# Side-chain changes in a minibinder for a DUF2591 protein

The target was a DUF2591 domain-containing protein from Pseudomonadota.

Target sequence: MTRMIEVKVAELSGRALDWAVDAVVSGRPLEVRHHKSGNGEWAFFHEDIPYQQGPAPYSTDWAKGGPLIQKYRISVTGPGHSLGFWSAHMLGSEVMSSCQGLNALQAACRRLVYERLGDTVSVPAELVGGGV

Starting binder: MRRRAAYILRVRTPDGRRYRVLVNEDNNIIAAVSDEGEPVPEEEAAEIVREAVEKGLLEGRHVLLTDEELEEIERAAEEDPEALKELLERIYRR

Modelled complex:
Amino acid sequence: MTRMIEVKVAELSGRALDWAVDAVVSGRPLEVRHHKSGNGEWAFFHEDIPYQQGPAPYSTDWAKGGPLIQKYRISVTGPGHSLGFWSAHMLGSEVMSSCQGLNALQAACRRLVYERLGDTVSVPAELVGGGV
Amino acid sequence: MRRRAAYILRVRTPDGRRYRVLVNEDNNIIAAVSDEGEPVPEEEAAEIVREAVEKGLLEGRHVLLTDEELEEIERAAEEDPEALKELLERIYRR
């Protein structure tokens, strides 16, 4: 049984961000459960069908996250001379919000999640507090 | 009349201080002001924003600015931080 918590998109990173991106691109959020063994390992499920690998690493692997930039027409701006962060926005969206990240994929993935799920997202608590 | 893309960021520190930061289309900070109306030097603002990005303590909007608006913002940043704060808030809300 996985507790869900509300998290601001600006706070999403790692597996929680990847989970949210997967929910957007697949349209079917993965459930997160502990393994029955009780060893602290996580398992991912969709409609009780196990997904051993979980969501793709969209926010850390260019092969997985990069195509989303083109598919969803996400605009990404790299750091200027004084900044250490990336920005992302979507010109085709009615929502003028932008998202920031420590790298291009993080910014882009956050903006995609924002577009489809809004400013806050309900995510499995186990993915946020270091449980994964 | 040409418009330039920019980002306006509403930024917090972990101890609750609040700032507004304007970032131009090349992702450079061009103005920053505290909610108390104190101007913030570019180098300090960059550190504040980076920490906010790491900790998720910001929200931003992509905006389109005219050259006249950019000149007004830059003048306010040098001369009238209360005007800068009001101007950035007005643009953020539109």

Every structure and effect you will meet here came from a computer prediction, and none was measured.

## Trial 1: Y7F + N28E

What Y7F + N28E did to predicted binding was weaken it sharply. The binder's strand residue Y7 had hydrogen-bonded to the target's T77 and H89, and its loop residue N28 to the target's H81. Phenylalanine lacks the hydroxyl, and glutamate cannot donate a bond as an amide does. Either loss could have mattered, but the variant had no reliable placement to inspect.

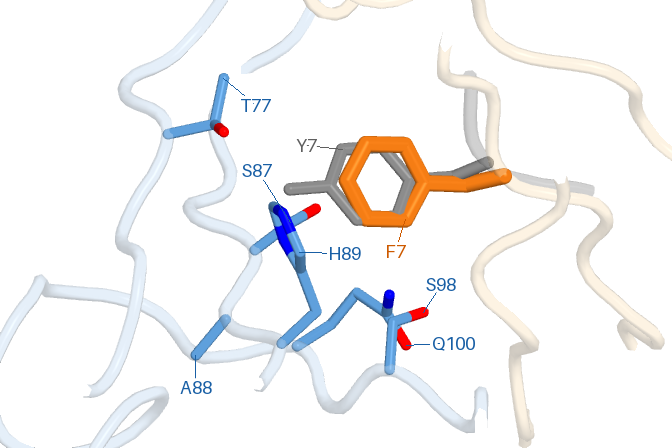
Y7F near the target's T77, S87 and H89, with the old side chain gray, the new one orange and target residues blue. Only one of the repeated predictions is pictured each time, with dashes for its possible hydrogen bonds; a bond that most other predictions lack is treated as absent in the text.

## Trial 2: Y7T + N27I

For Y7T + N27I, predicted affinity was badly compromised, and the docking was uncertain. The binder's N27, in a loop, had hydrogen-bonded to the target's S87 and to the backbone of G78, G80 and F85. Isoleucine has no polar group to offer there, and threonine has little of tyrosine's reach, so we have two suspects.

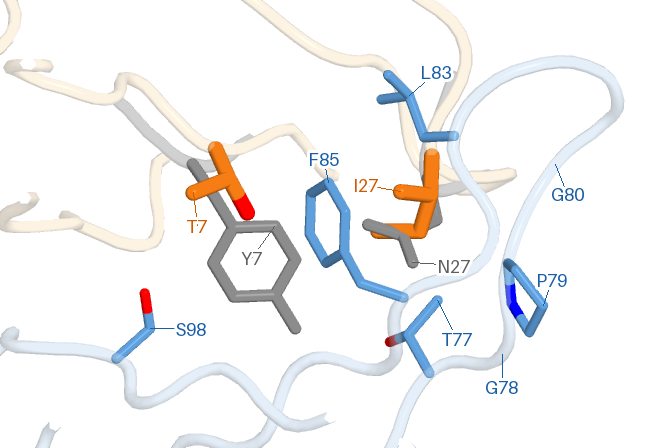
N27I and Y7T, with the target's T77, G78, G80, F85 and S98.

## Trial 3: E54R + H62P

With E54R + H62P, modelled binding suffered greatly, leaving no trustworthy complex. The binder's helical E54 had rested against the target's L102, while H62, on a strand, had paired backbone to backbone with the target's M96. Proline suits strand pairing poorly, though the charge reversal at 54 may also have contributed.

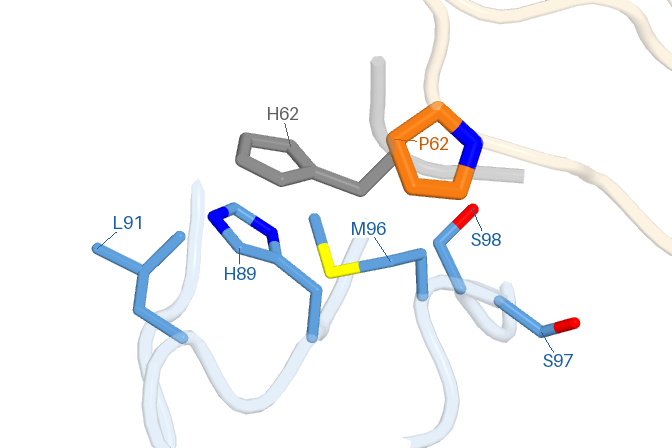
H62P beside the target's H89, L91 and M96.

## Trial 4: A46L + V53M

Carrying A46L + V53M, the binder was predicted to be much impaired relative to the running best. On its helix, A46 had only grazed the target's S82 and L83, but V53 had nestled among the target's F85, Q100, G101 and L102. Both side chains grew, so crowding is plausible, although the model could not place the variant with confidence.

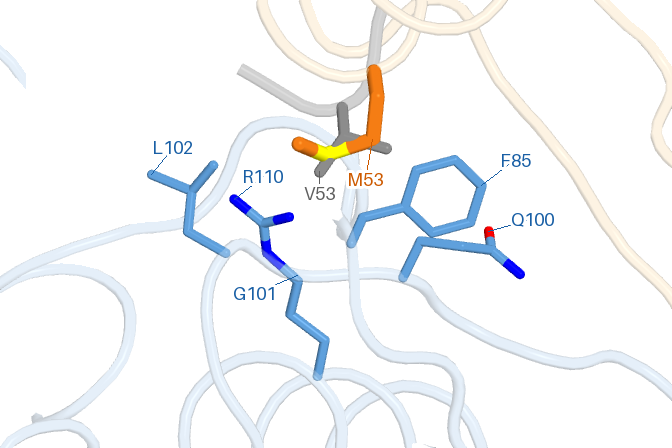
V53M among the target's F85, Q100, G101 and L102.

## Trial 5: V49A + R50L

The model's answer for V49A + R50L was improved binding. The binder's R50 had hydrogen-bonded to the backbone of the target's G84, whereas leucine lay against both G84 and F85. The smaller A49 still touched the target's F85, and the binder's N27 lost its bond to the target's S87. Covering an aromatic ring with a greasy side chain may have outweighed the lost bonds, but we cannot divide the credit. Both changes entered the running best.

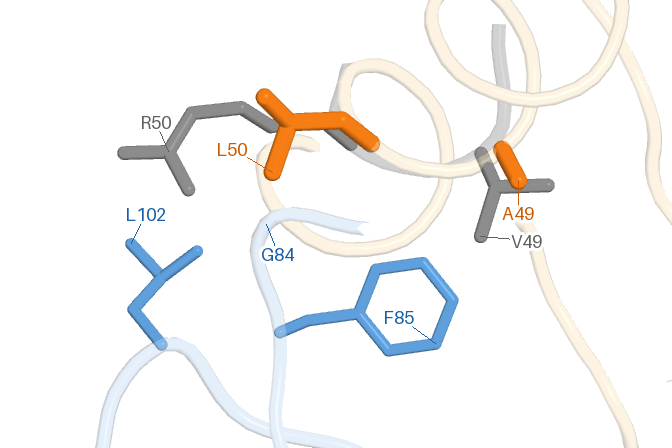
R50L and V49A, with the target's G84, F85 and L102.

## Trial 6: Y7L + R61Y

The Y7L + R61Y binder was expected to bind far more weakly than the running best. Its strand residue R61 had leaned on the target's M96, and Y7 had spanned the target's T77, S87, H89 and S98. Leucine keeps the grease of tyrosine but loses the ring and hydroxyl. Without a dependable structure, that explanation remained a guess.

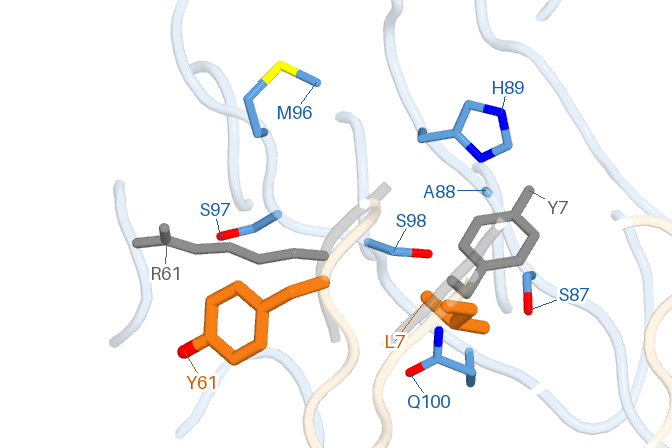
Y7L and R61Y, with the target's S87, H89, M96 and S98.

## Trial 7: N27I + R61I

What N27I + R61I did was cut predicted binding steeply, and no convincing arrangement emerged. As in trial 2, isoleucine put a branched hydrocarbon where the binder's N27 had met polar backbone groups of the target. The repeat made me suspect N27I, but losing the binder's R61 beside the target's M96 could also have hurt.

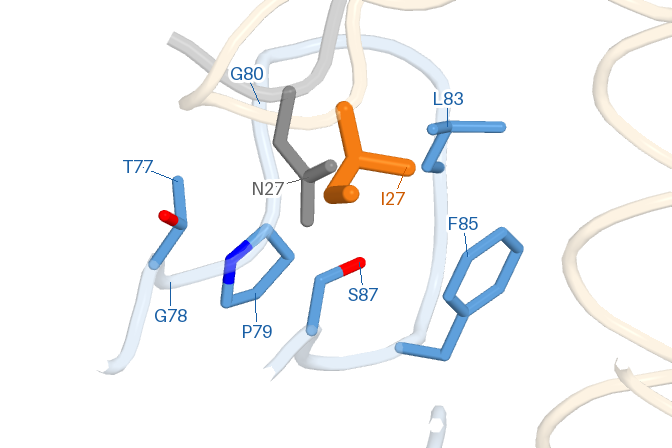
N27I laid onto the earlier design's pose, near the target's G78, G80 and F85.

## Trial 8: H62P

For H62P alone, computed affinity was severely compromised, and the complex became unreliable. The binder's H62 had bonded to the target's H89 through its side chain and to M96 through its backbone. Proline has no backbone NH and constrains the chain, so it probably disrupted the pairing. This change would have sufficed to explain trial 3.

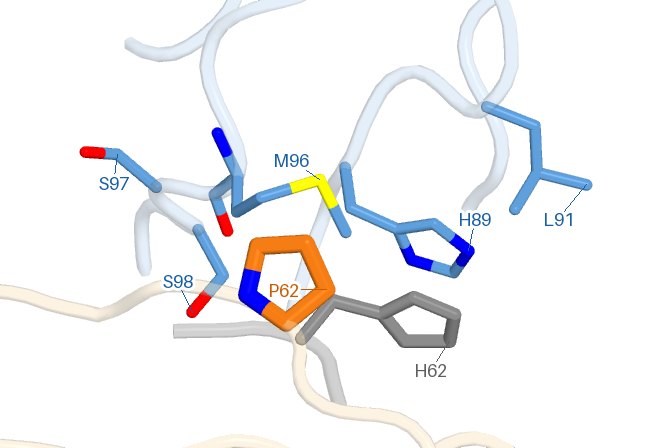
H62P laid onto the earlier design's pose, near the target's H89 and M96.

## Trial 9: N24Y

When it came to N24Y, predicted binding suffered. Neither side chain at this binder loop position made steady contact with the target, and the nearby N27 even gained a contact with the target's L83. The contacts did not explain the decline.

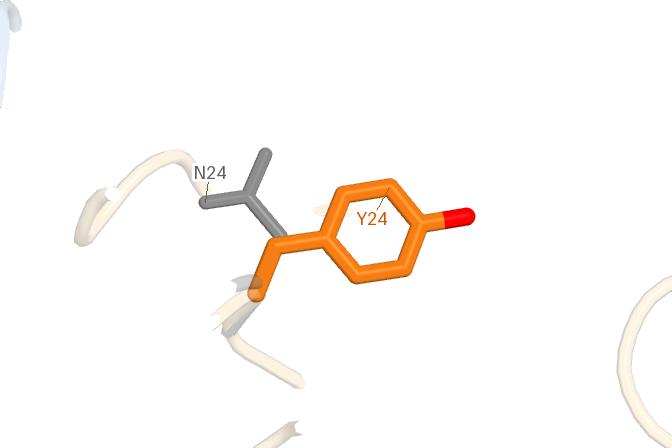
N24Y, with no target residue close enough to be drawn.

## Trial 10: E25R + R61M

With E25R + R61M, the binder was heavily impaired in modelled binding and could not be docked reliably. Its loop residue E25 had merely brushed the target's T77, and R61 had touched the target's M96. Such modest contacts hardly accounted for so large a loss.

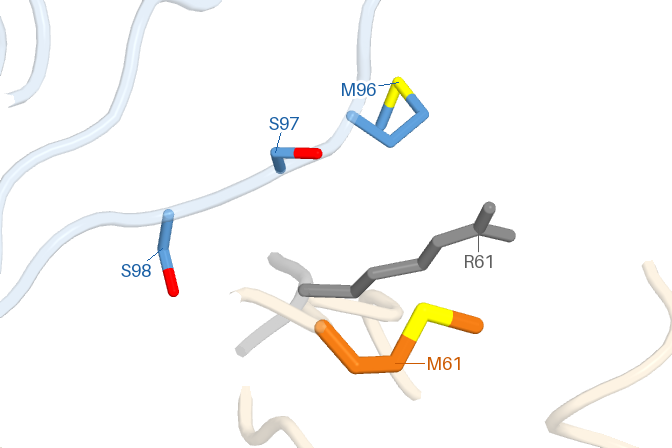
R61M laid onto the earlier design's pose, near the target's M96, S97 and S98.

## Trial 11: V53H

The prediction for V53H was greatly impaired binding, with no settled position on the target. Here one change was responsible. The binder's V53 had fitted between the target's F85, Q100, G101 and L102, and a larger, polar ring presumably could not. That would also fit the result with methionine in trial 4.

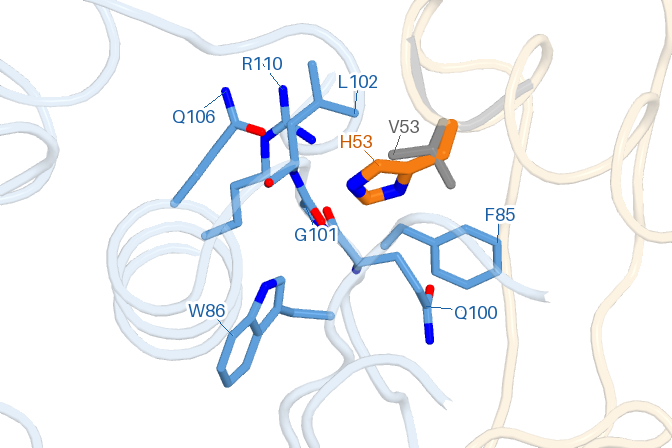
V53H laid onto the earlier design's pose, among the target's F85, Q100, G101 and L102.

## Trial 12: Y7T + G60Q

Y7T + G60Q gave a binder predicted to hold far more weakly than the running best. Its T7 hydrogen-bonded to the target's S98 but abandoned T77, S87 and H89. At binder position 60, glycine's backbone pairing with the target's S98 gave way to glutamine bonds with S97 and the S98 backbone. The binder's L9 also left the target's F85. The new bonds apparently could not make up for the old fit.

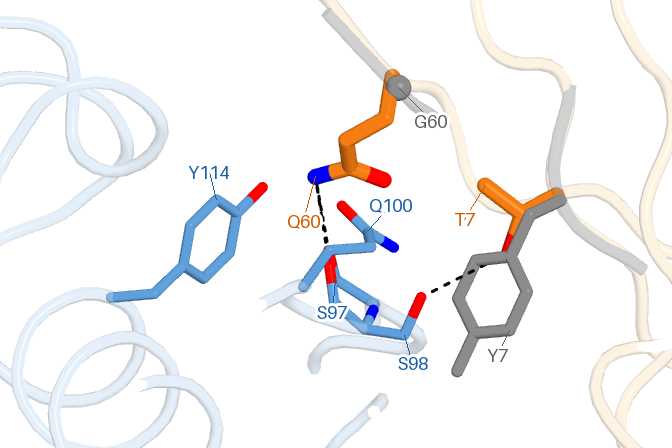
Y7T and G60Q near the target's S97, S98 and Q100, with the old binder laid onto the new pose.

## Trial 13: E25Q + E54L

The effect of E25Q + E54L was to weaken predicted binding greatly. Locally, little moved: the binder's Q25 still skimmed the target's T77, and L54 still met the target's L102. Elsewhere, the binder's N27 lost its backbone bond to the target's G80, and L50 slipped off the target's G84. Removing two negative charges may have shifted the fit, but the cause was unclear.

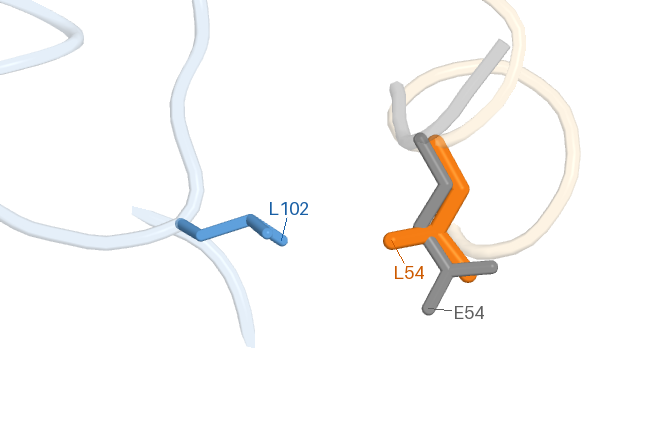
E54L beside the target's L102.

## Trial 14: H62T

For H62T, expected affinity was essentially unaltered, and the running best stayed. The binder's T62 gave up the hydrogen bond to the target's H89, but touched H89 and M96 and kept the backbone pairing with M96. Set that beside proline, and you can infer that the backbone mattered more than histidine's side-chain bond.

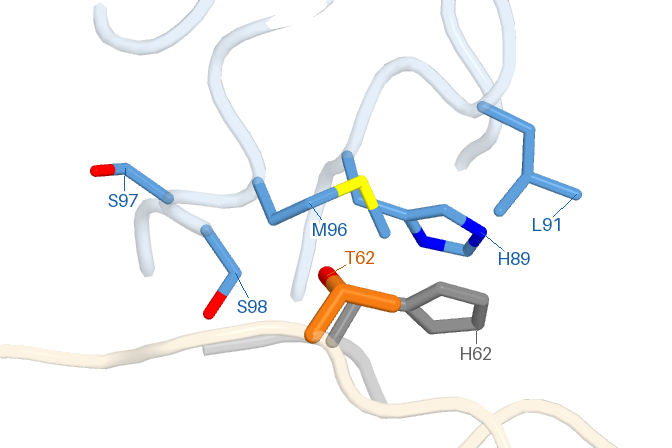
H62T with the target's H89, L91 and M96.

## Trial 15: L9Y + H62F

With L9Y + H62F, modelled binding improved. The binder's strand residue L9 had touched the target's F85; tyrosine kept that, reached Q100 and hydrogen-bonded to S87. The binder's F62 lost the hydrogen bond to the target's H89 but spread across H89, L91 and M96, with the backbone pairing intact. Both rings plausibly covered more surface, though neither was tested alone. The pair was carried forward.

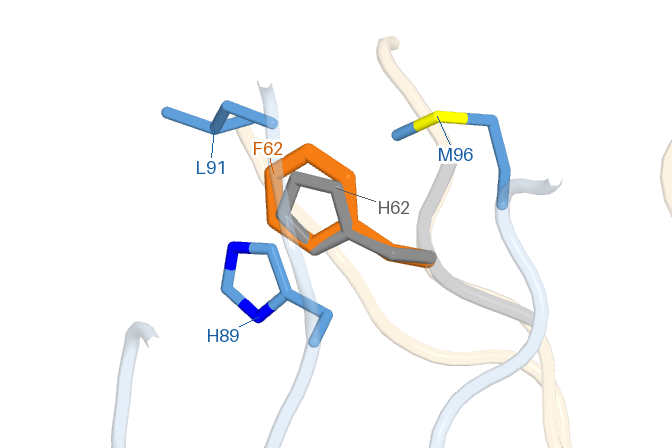
H62F against the target's H89, L91 and M96.

## Trial 16: N27H

Carrying N27H, the binder surpassed the running best in predicted binding. Its histidine preserved asparagine's hydrogen bonds to the backbone of the target's G78, G80 and F85. It also settled against the target's G78 and F85, while leaving P79. Unlike isoleucine, histidine combines hydrogen bonding with a flat ring, which probably suited this loop. The change joined the running best.

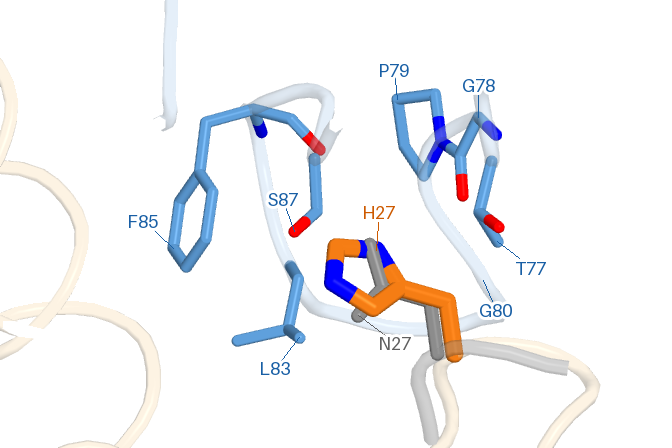
N27H among the target's T77, G78, G80, L83 and F85.

## Trial 17: R61K

The model returned roughly unaltered binding for R61K. By now the binder's R61 made only glancing contact with the target's M96, S97 and S98, and lysine rested on M96. Keeping a long, positive side chain seemed to be tolerated, but the change was not adopted.

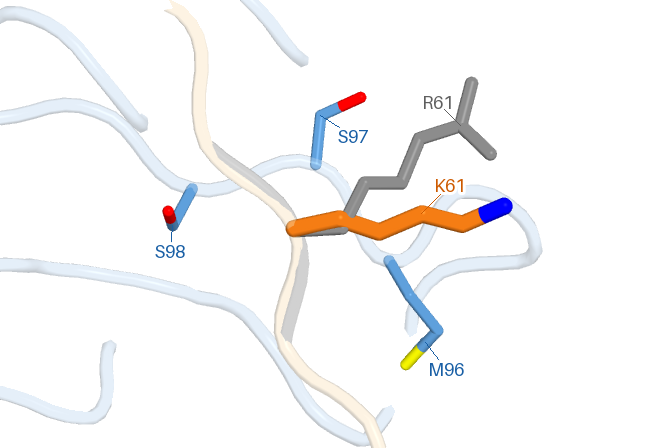
R61K near the target's M96, S97 and S98.

## Trial 18: I29V + A46L

The I29V + A46L variant was computed to bind much more weakly than the running best. In the binder's loop, the shorter V29 nearly lost the target's L83, while the helical L46 reached L83 as well as S82. The binder's H27 lost its backbone bond to the target's G80, and E42 its bond to the target's S82. Perhaps leucine displaced that target loop, or valine stopped supporting it.

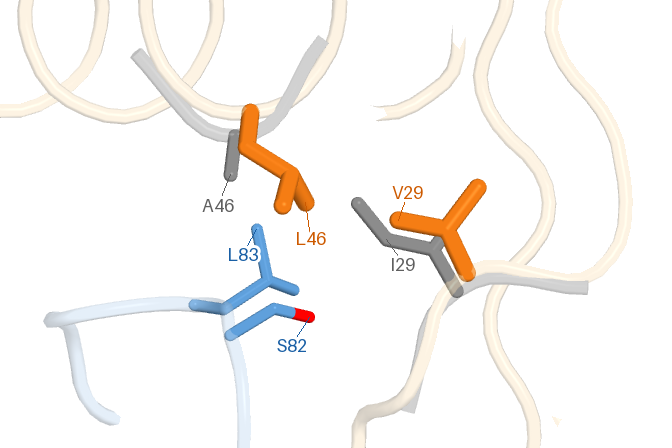
A46L and I29V beside the target's S82 and L83.

## Trial 19: Y7N + N28Y

What Y7N + N28Y did to predicted binding was reduce it drastically. The binder's N7 bonded to the target's S98 but left T77, S87 and H89. Its Y28 touched the target's H81 without asparagine's bond to that backbone. The binder's Y9 and H27 lost hydrogen bonds too, suggesting that the damage spread beyond the changed positions.

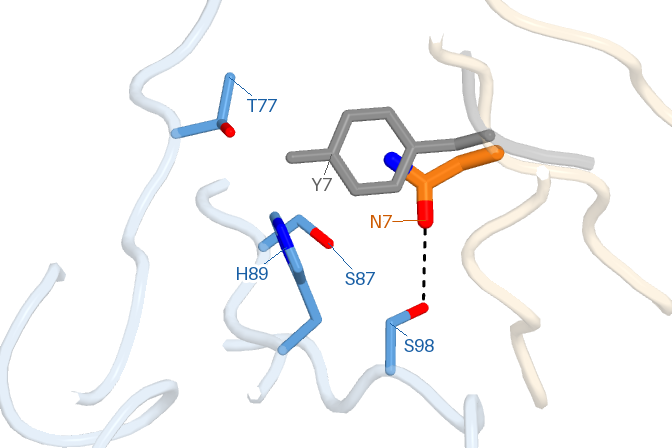
Y7N with the target's T77, S87, H89 and S98.

## What this target wants

The best design came from trial 16 and carried L9Y + N27H + V49A + R50L + H62F. Its modelled interface was confident, and its predicted binding was far better than at the start.

Final binder: MRRRAAYIYRVRTPDGRRYRVLVNEDHNIIAAVSDEGEPVPEEEAAEIALEAVEKGLLEGRFVLLTDEELEEIERAAEEDPEALKELLERIYRR

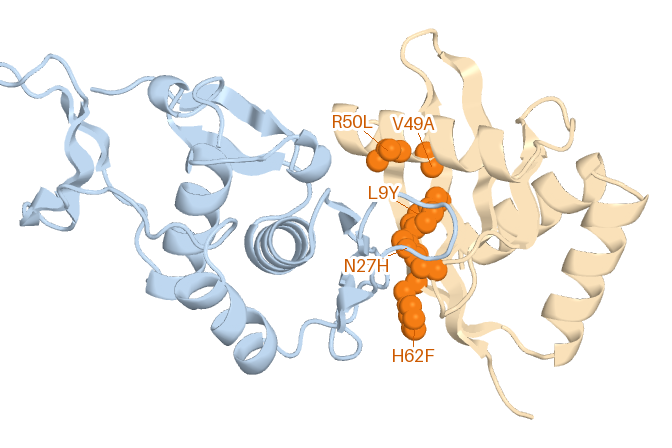
The whole final complex, with the target pale blue, the binder pale orange and side chains that differ from the start as orange spheres.

The predictions favored covering the target's F85 with the binder's Y9, H27, A49, L50 and V53. Binder position 53 seemed to need a compact hydrophobic side chain. Position 27 did best with a ring that could also hydrogen-bond, supported by N28 at the target's H81, I29 at L83, and E42 and a small A46 at S82.

They also favored tyrosine at binder position 7, across the target's T77, S87 and H89. Every variant replacing it fared far worse, although each carried a second change. The binder's G60 and F62 supplied backbone pairing with the target's S98 and M96, and the F62 ring covered H89 and L91. At binder position 61, arginine and lysine served about equally.

The clearest things to avoid were proline at binder position 62, histidine at 53 and tyrosine at 24. From paired changes alone, the predictions also cautioned against isoleucine at 27, leucine at 46, replacing N28, and removing the charges at 25, 54 or 61.